# Nanobody variants against a YceI-like protein

The target was a lipid/polyisoprenoid-binding YceI-like domain-containing protein from Bacteroidota.

Target sequence: MNNKILRSYFILIIAPLFFSCRGAVKDENQKNASVSAVTAGQKYIIDTKESVVTWEGSMLFGFDEQHIGYVYMSNGGLFIEKDQLVGGAVEIDMRTIEYKDKETKNSPVHHLKSPDFFDVEKFPISTFVITGVESVVNQNLKVTGKLTIKGVTNTITFPAKMEVKDGIVTANGKVMIDRTKWGIRYRSGKFYENLADQTVSDDIDLLMKIVAKK

Starting nanobody, numbered sequentially along the chain: QVQLQESGGGLVQAGGSLRLSCTTSGFTSRRRPYSWFRQAPGEEREFVGAIRWRGATTDYADSVEGRFTISRDNAKNTFYLQMNSLKTEDTAVYYCARQFGSLYRSRDEFDYDVWGQGTQVTVSS

Backbone model:
Amino acid sequence: MNNKILRSYFILIIAPLFFSCRGAVKDENQKNASVSAVTAGQKYIIDTKESVVTWEGSMLFGFDEQHIGYVYMSNGGLFIEKDQLVGGAVEIDMRTIEYKDKETKNSPVHHLKSPDFFDVEKFPISTFVITGVESVVNQNLKVTGKLTIKGVTNTITFPAKMEVKDGIVTANGKVMIDRTKWGIRYRSGKFYENLADQTVSDDIDLLMKIVAKK
Amino acid sequence: QVQLQESGGGLVQAGGSLRLSCTTSGFTSRRRPYSWFRQAPGEEREFVGAIRWRGATTDYADSVEGRFTISRDNAKNTFYLQMNSLKTEDTAVYYCARQFGSLYRSRDEFDYDVWGQGTQVTVSS
């Protein structure tokens, strides 16, 4: 089966409009977006106030040590064709990292923004660009895309659930990432010996709630 | 990395009892809720009940509350579903699952990332 429409990929610079339809590919600034101007679907703008990424990290022996917080998108869009996700991209403003427990005196936020972790002063923006979407069953999807954090890009694939209703897209996604693939090695058991209970888990759980509107 | 295996299913008469086990292997954070789900033939998979690894907090679907109890044995890395006063509508494949993340309890199967193979429970009248 050669479903090039199902495998249409976007190279997205935030702000460009893409169609999934085979429009004329005469604008060379749309190279690598062979579907360009693009073809299918209606653009839904990320509502940056209603959308959130929840992150969770822990020590390796994780008992009783749980760090939960949030980070927010500054920009982004989704492309929807016939109630199907066909593409999109988001910018995550790493300067918005916050901790769930606002009253603690031991917040990890300053450390997470430091060069040991995300180095937010140098890399204030992370990006995710959808490169593939597979429908699974009903509203369930498998989303593949390029996640750039701290200047490093890796392809990730994760399950998501999406609904389009009354001009609003709501979507939820979940992915566990290995931070060391983005060069974040602080107290990683892969790279340092004799850490014992000082080891910080390499896994970061990300829960995404996305709201997007016409 | 984490694997789940159910056991203890079988045939039981209505009004009877059965105890299911879910054994965990591999290691990761133990803060996440663990849940039982079930799926009857031709039906969607539905939530039965959950327990947090560290807490005493449990959560049960209305259809089983008062009849089913979830417990754990940390030494054996095992969670249990004690099913009492079984009804024919309890007939299903029962699955053990681990929730993704630990922020909130969820009854939505989408929020679970590790699943066992399932064990059949059949309640005859």

All structures and effects below were predicted by computer, and none was tested in an experiment.

## CDR2 and the edge of CDR3

R54S+Y104D was predicted to strengthen binding and became the working design. In CDR2, serine gave up the salt bridge from R54 to target D64, while neither residue at CDR3 position 104 touched the target steadily. The contacts did not explain the gain.

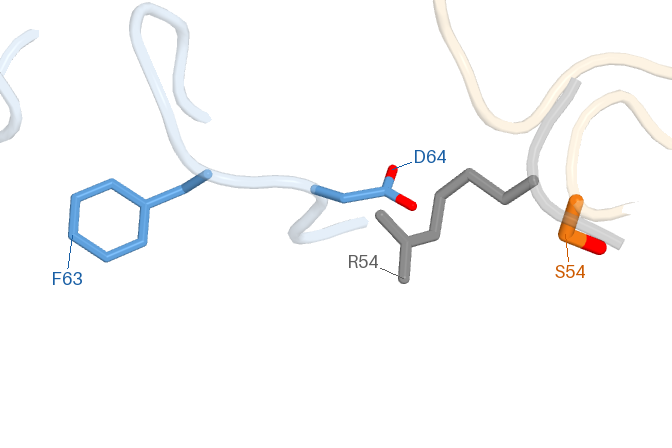
R54S beside target F63 and D64, with the old side chain gray, the new one orange and target residues blue. Dashes in these pictures mark polar contacts in a single prediction; some don't hold up in repeat predictions, and the text doesn't count them.

D104Y gave a poorer predicted binder and was dropped. Again, neither side chain made a lasting contact. The reversal showed that aspartate was preferred in this background, but not why.

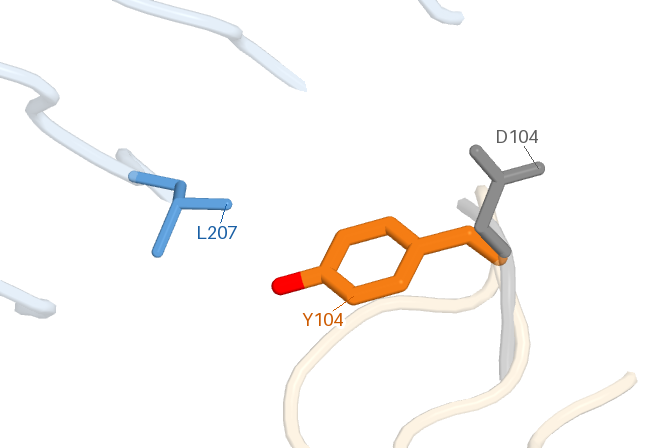
D104Y with target L207.

## Contacts around target D64 to I68

R31Y+Y112W left predicted binding about the same and was not kept. In CDR1, tyrosine lost the arginine's salt bridge to target D64 and its contact with E65, but still lay against D64 and Q66. CDR3 position 112 kept its hydrogen bond to target K174, which used the binder's backbone and so needed no particular side chain. Binder F100 gained contact with target L206.

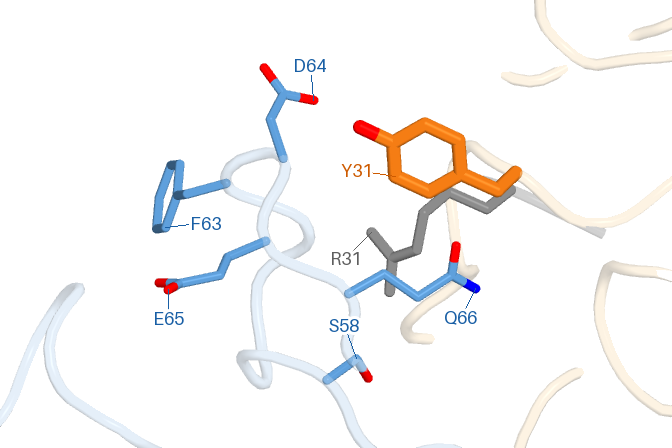
R31Y with target D64, E65 and Q66.

L103Y was expected to make little difference, and leucine stayed. This CDR3 leucine rested on target I68 and K100, whereas tyrosine only grazed I68, suggesting that close packing here contributed little at this stage.

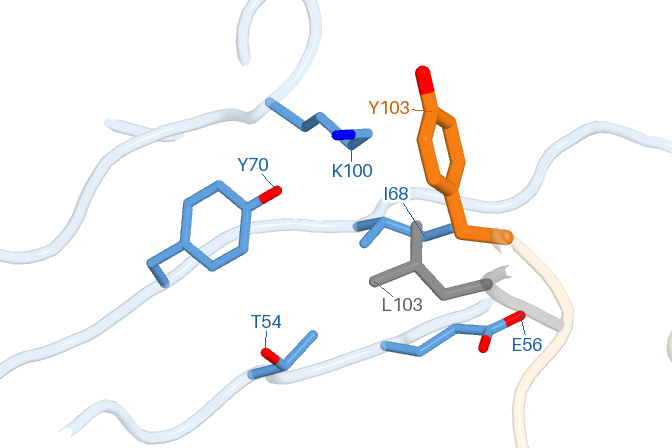
L103Y with target I68 and K100.

## CDR3 along the target strands

G101K+D111Q was predicted to weaken binding greatly and was discarded. Both CDR3 residues had made only light contact, G101 with target E56 and D205, and D111 with target K174. The variant could not be placed reliably on the target. Lysine may have fitted poorly despite the nearby acids, but either change could have been responsible.

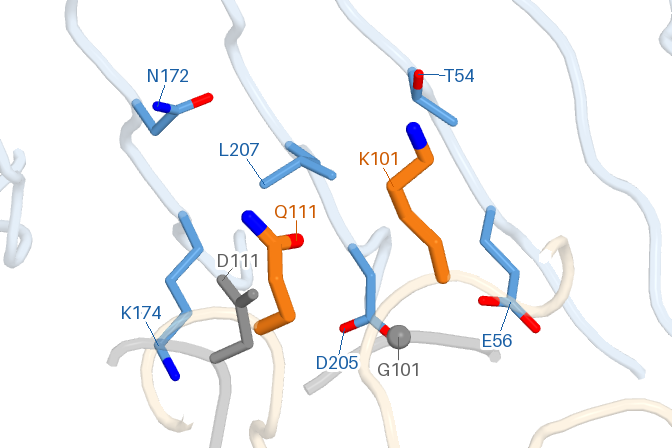
G101K+D111Q with target E56, K174, D205 and L207.

With R32K+G101L, the modelled interaction got stronger, and both changes entered the working design. In CDR1, lysine preserved the salt bridge to target D205. Leucine reached target T54, D205 and L207, where glycine had offered no side chain. Binder D111 also gained a salt bridge to target K209 and binder F110 met target G173, while binder F100 left target L207. The added nonpolar packing at 101 was the likelier cause, although the changes were not separated.

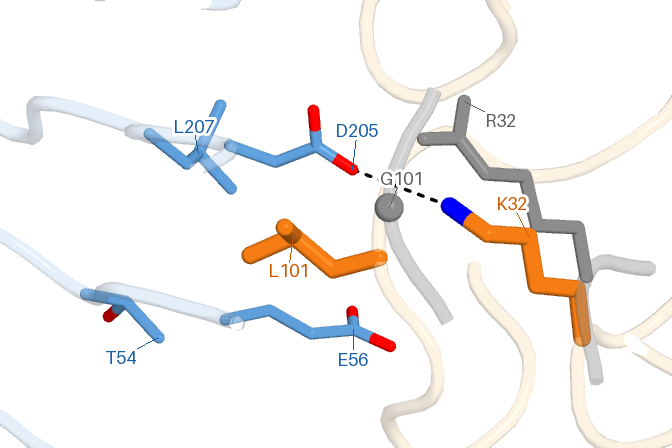
R32K+G101L with target T54, E56, D205 and L207.

L103Y+F110M was expected to hurt and was not adopted. The ring of F110, in CDR3, had spread across target P159 to K161 and N172 to K174. Methionine kept the backbone hydrogen bond to K174 but packed only against K161 and N172. Binder Y103 touched target I68 without reaching K100, binder R31 left target Q66, and binder Y112 lost its bond to target K174. Since L103Y had been neutral earlier, losing the broad, flat ring at 110 probably mattered more.

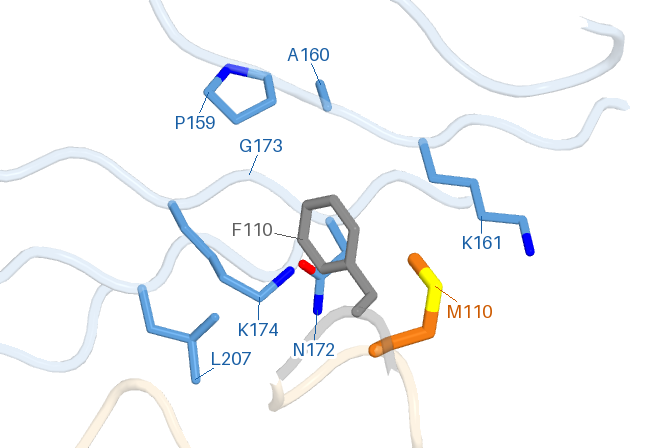
F110M with target P159 to K161 and N172 to K174.

D104Y, made on the updated working design, gave a better predicted binder and was kept. Tyrosine now lay against target L207. Binder L101 gained contact with target E56, and binder L103 gained a backbone hydrogen bond to E56 while trading its packing on target K100 for Q66. The same change had been unfavorable before R32K+G101L, so L101 may have positioned the loop to bring the ring onto the hydrophobic side chain of target L207.

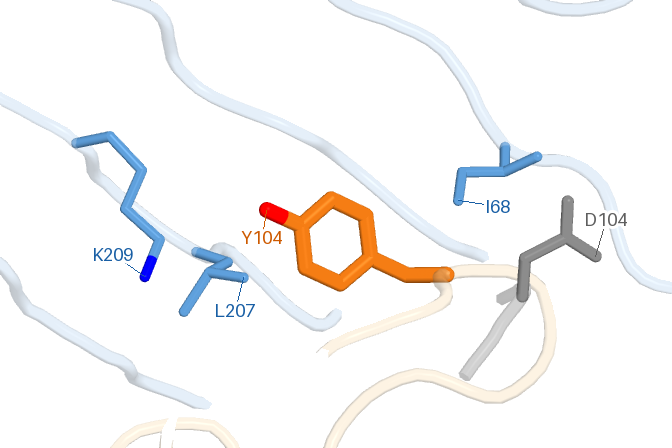
D104Y with target I68, L207 and K209, the old binder laid onto the new pose.

A56G+D111G made the modelled interaction much weaker and was rejected. CDR2 position 56 had no steady contact before or after. Glycine at 111 removed both the salt bridge to target K209 and the packing against L207. That was the more direct explanation, though added glycines could also have loosened the loops.

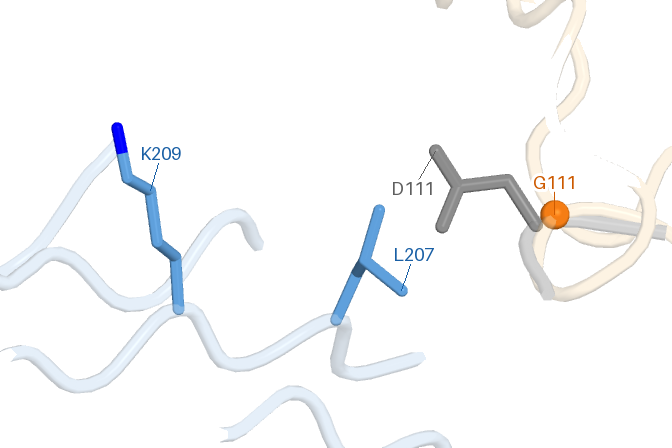
D111G with target L207 and K209.

F110W was predicted to weaken binding sharply, so phenylalanine stayed. Tryptophan retained the backbone hydrogen bond and all the packing except that against target G173. So small a difference hardly explained the penalty, but the larger ring may have sat less snugly against the strands.

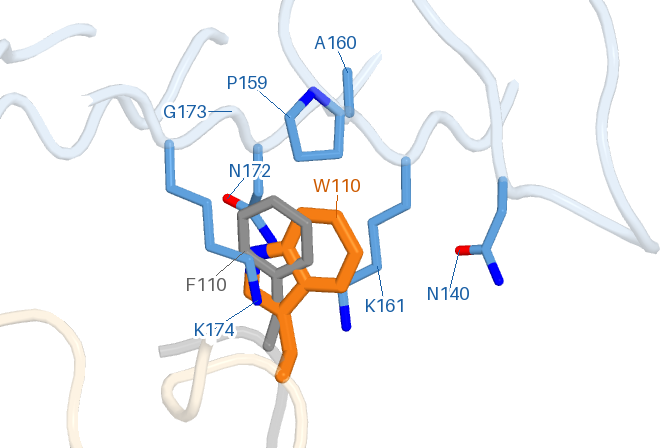
F110W with target P159 to K161 and N172 to K174.

## CDR3 around target E56 and D205

L101N+L103V gave a far poorer predicted binder and was set aside. Binder L101 had touched target T54, E56, D205 and L207, of which the polar asparagine kept only L207. Valine at 103 met target T54 and I68 but lost the backbone hydrogen bonds to E56 and K100 and the packing against Q66 and H67. The nanobody also shifted on the target, and the damage could not be assigned to either change alone.

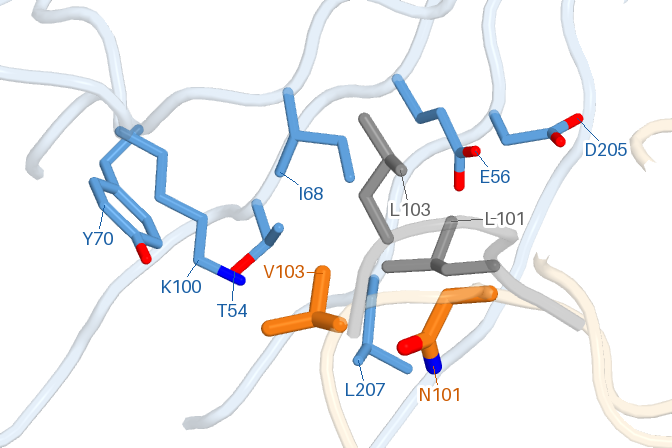
L101N+L103V with target T54, E56, I68, K100, D205 and L207.

F100Y+F110L was expected to hurt and was not carried forward. Tyrosine at CDR3 position 100 added hydrogen bonds to the backbone of target V175 and L206. Leucine at 110 made backbone hydrogen bonds to target N172 and K174 but packed only against K161, and binder Y112 lost its bond to K174. As with methionine, reduced coverage at 110 plausibly drove the result, here despite the new polar contacts.

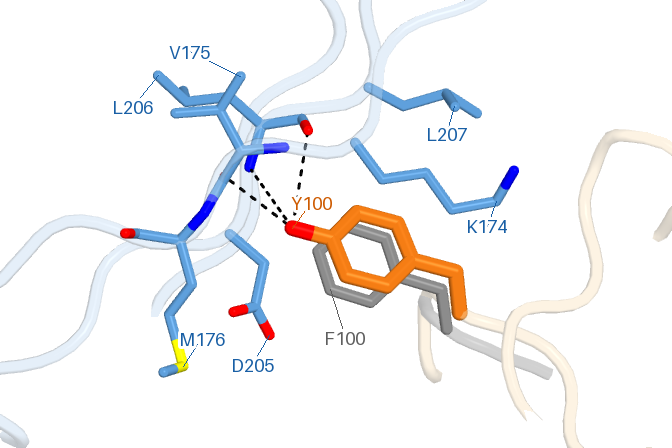
F100Y with target K174 to M176 and D205 to L207.

With S102D, the modelled interaction got weaker, and serine was retained. Its hydroxyl had formed hydrogen bonds to target E56 and Q66. Aspartate kept only the backbone bond to E56, and neighboring binder L103 lost contacts with target E56, Q66 and I68. Replacing a hydrogen-bond donor with a negative charge beside a glutamate probably caused repulsion.

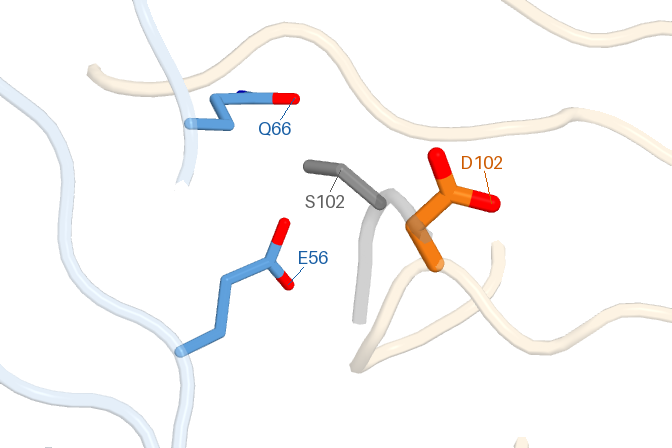
S102D with target E56 and Q66.

L101Y+D113S was predicted to weaken binding severely and was dropped. No reliable placement emerged, so the new contacts could not be read. Binder L101 had been nestled among target T54, E56, D205 and L207, whereas D113, also in CDR3, had only brushed target K174. Crowding by tyrosine was therefore a reasonable suspect.

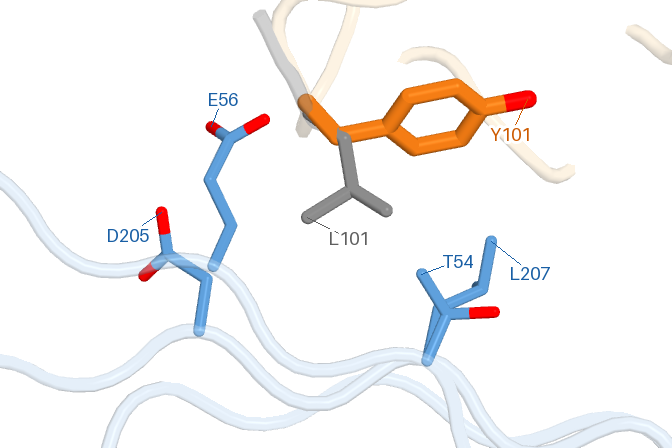
L101Y with target T54, E56, D205 and L207, the variant laid onto the earlier design's pose.

R52K+L103Q was a comparable predicted binder, leaving the working design unchanged. Neither residue at CDR2 position 52 engaged the target steadily. Glutamine at 103 lost target H67 but preserved the backbone bonds to E56 and K100 and the packing against Q66 and I68. The position seemed to accept a polar side chain when those contacts survived.

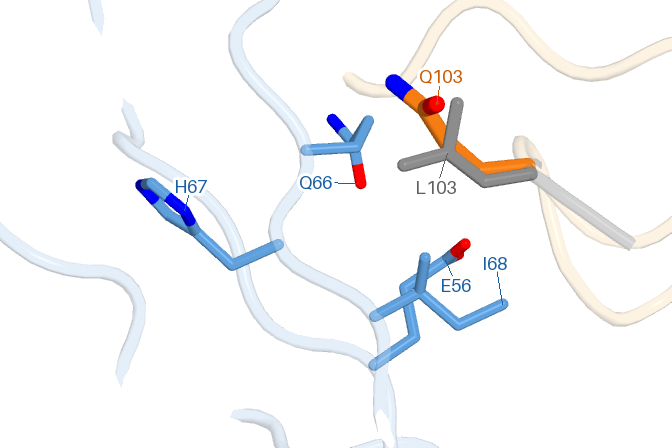
L103Q with target E56, Q66, H67 and I68.

L101Y+D113F was expected to hurt greatly and was rejected. The binding arrangement was again too uncertain to interpret. Similar outcomes with a small polar residue and a large aromatic one at 113 pointed to the shared tyrosine, although both variants also removed the aspartate near target K174.

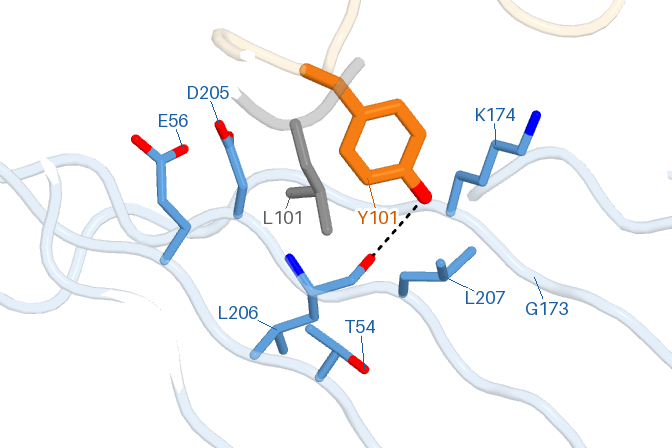
L101Y with target T54, E56, K174, D205 and L207.

## CDR3 beside target L207 and K209

Y104P+D111L made the modelled interaction far weaker and was not kept. Proline lost the tyrosine's contact with target L207, while leucine at 111 still touched L207 but could not form the salt bridge to K209. The nanobody shifted, and its L103 lost contacts with target E56 and Q66. The missing charge, the missing ring and proline's restricted backbone could each have contributed.

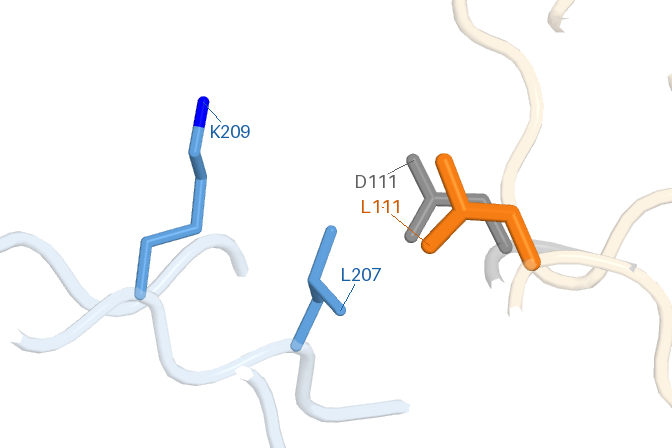
D111L with target L207 and K209.

## The interface as a whole

The best design carried R32K+R54S+G101L, with position 104 back at its starting tyrosine. It was a far better predicted binder than the starting nanobody, and its interface was modelled with moderate confidence.

Final sequence: QVQLQESGGGLVQAGGSLRLSCTTSGFTSRRKPYSWFRQAPGEEREFVGAIRWSGATTDYADSVEGRFTISRDNAKNTFYLQMNSLKTEDTAVYYCARQFLSLYRSRDEFDYDVWGQGTQVTVSS

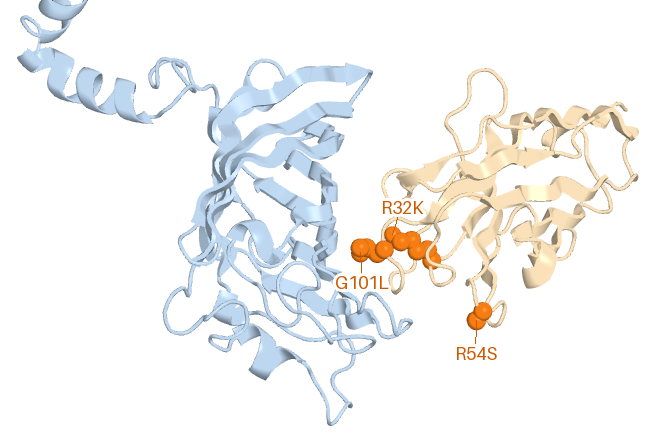
The final complex, with the target pale blue, the binder pale orange and side chains that differ from the start as orange spheres.

The predictions favored an interface carried by CDR3 lying across the target's strands. At binder position 110, they favored phenylalanine over target P159 to K161 and N172 to K174. At 102, they favored serine, a small hydrogen-bond donor for target E56 and Q66. Paired changes supported a medium-sized hydrophobic leucine at 101 and an acidic residue at 111, facing target K209. Tyrosine at 104 was preferred only once it could reach target L207. Binder F100 supplied aromatic packing and Y112 a backbone hydrogen bond, while positions 31, 52, 103 and 112 tolerated some substitutions.

The predictions argued most directly against tryptophan at binder position 110 and aspartate at 102. On the less certain evidence of paired changes, they also favored avoiding nonaromatic residues at 110, lysine, asparagine or tyrosine at 101, proline at 104, and loss of the negative charge at 111.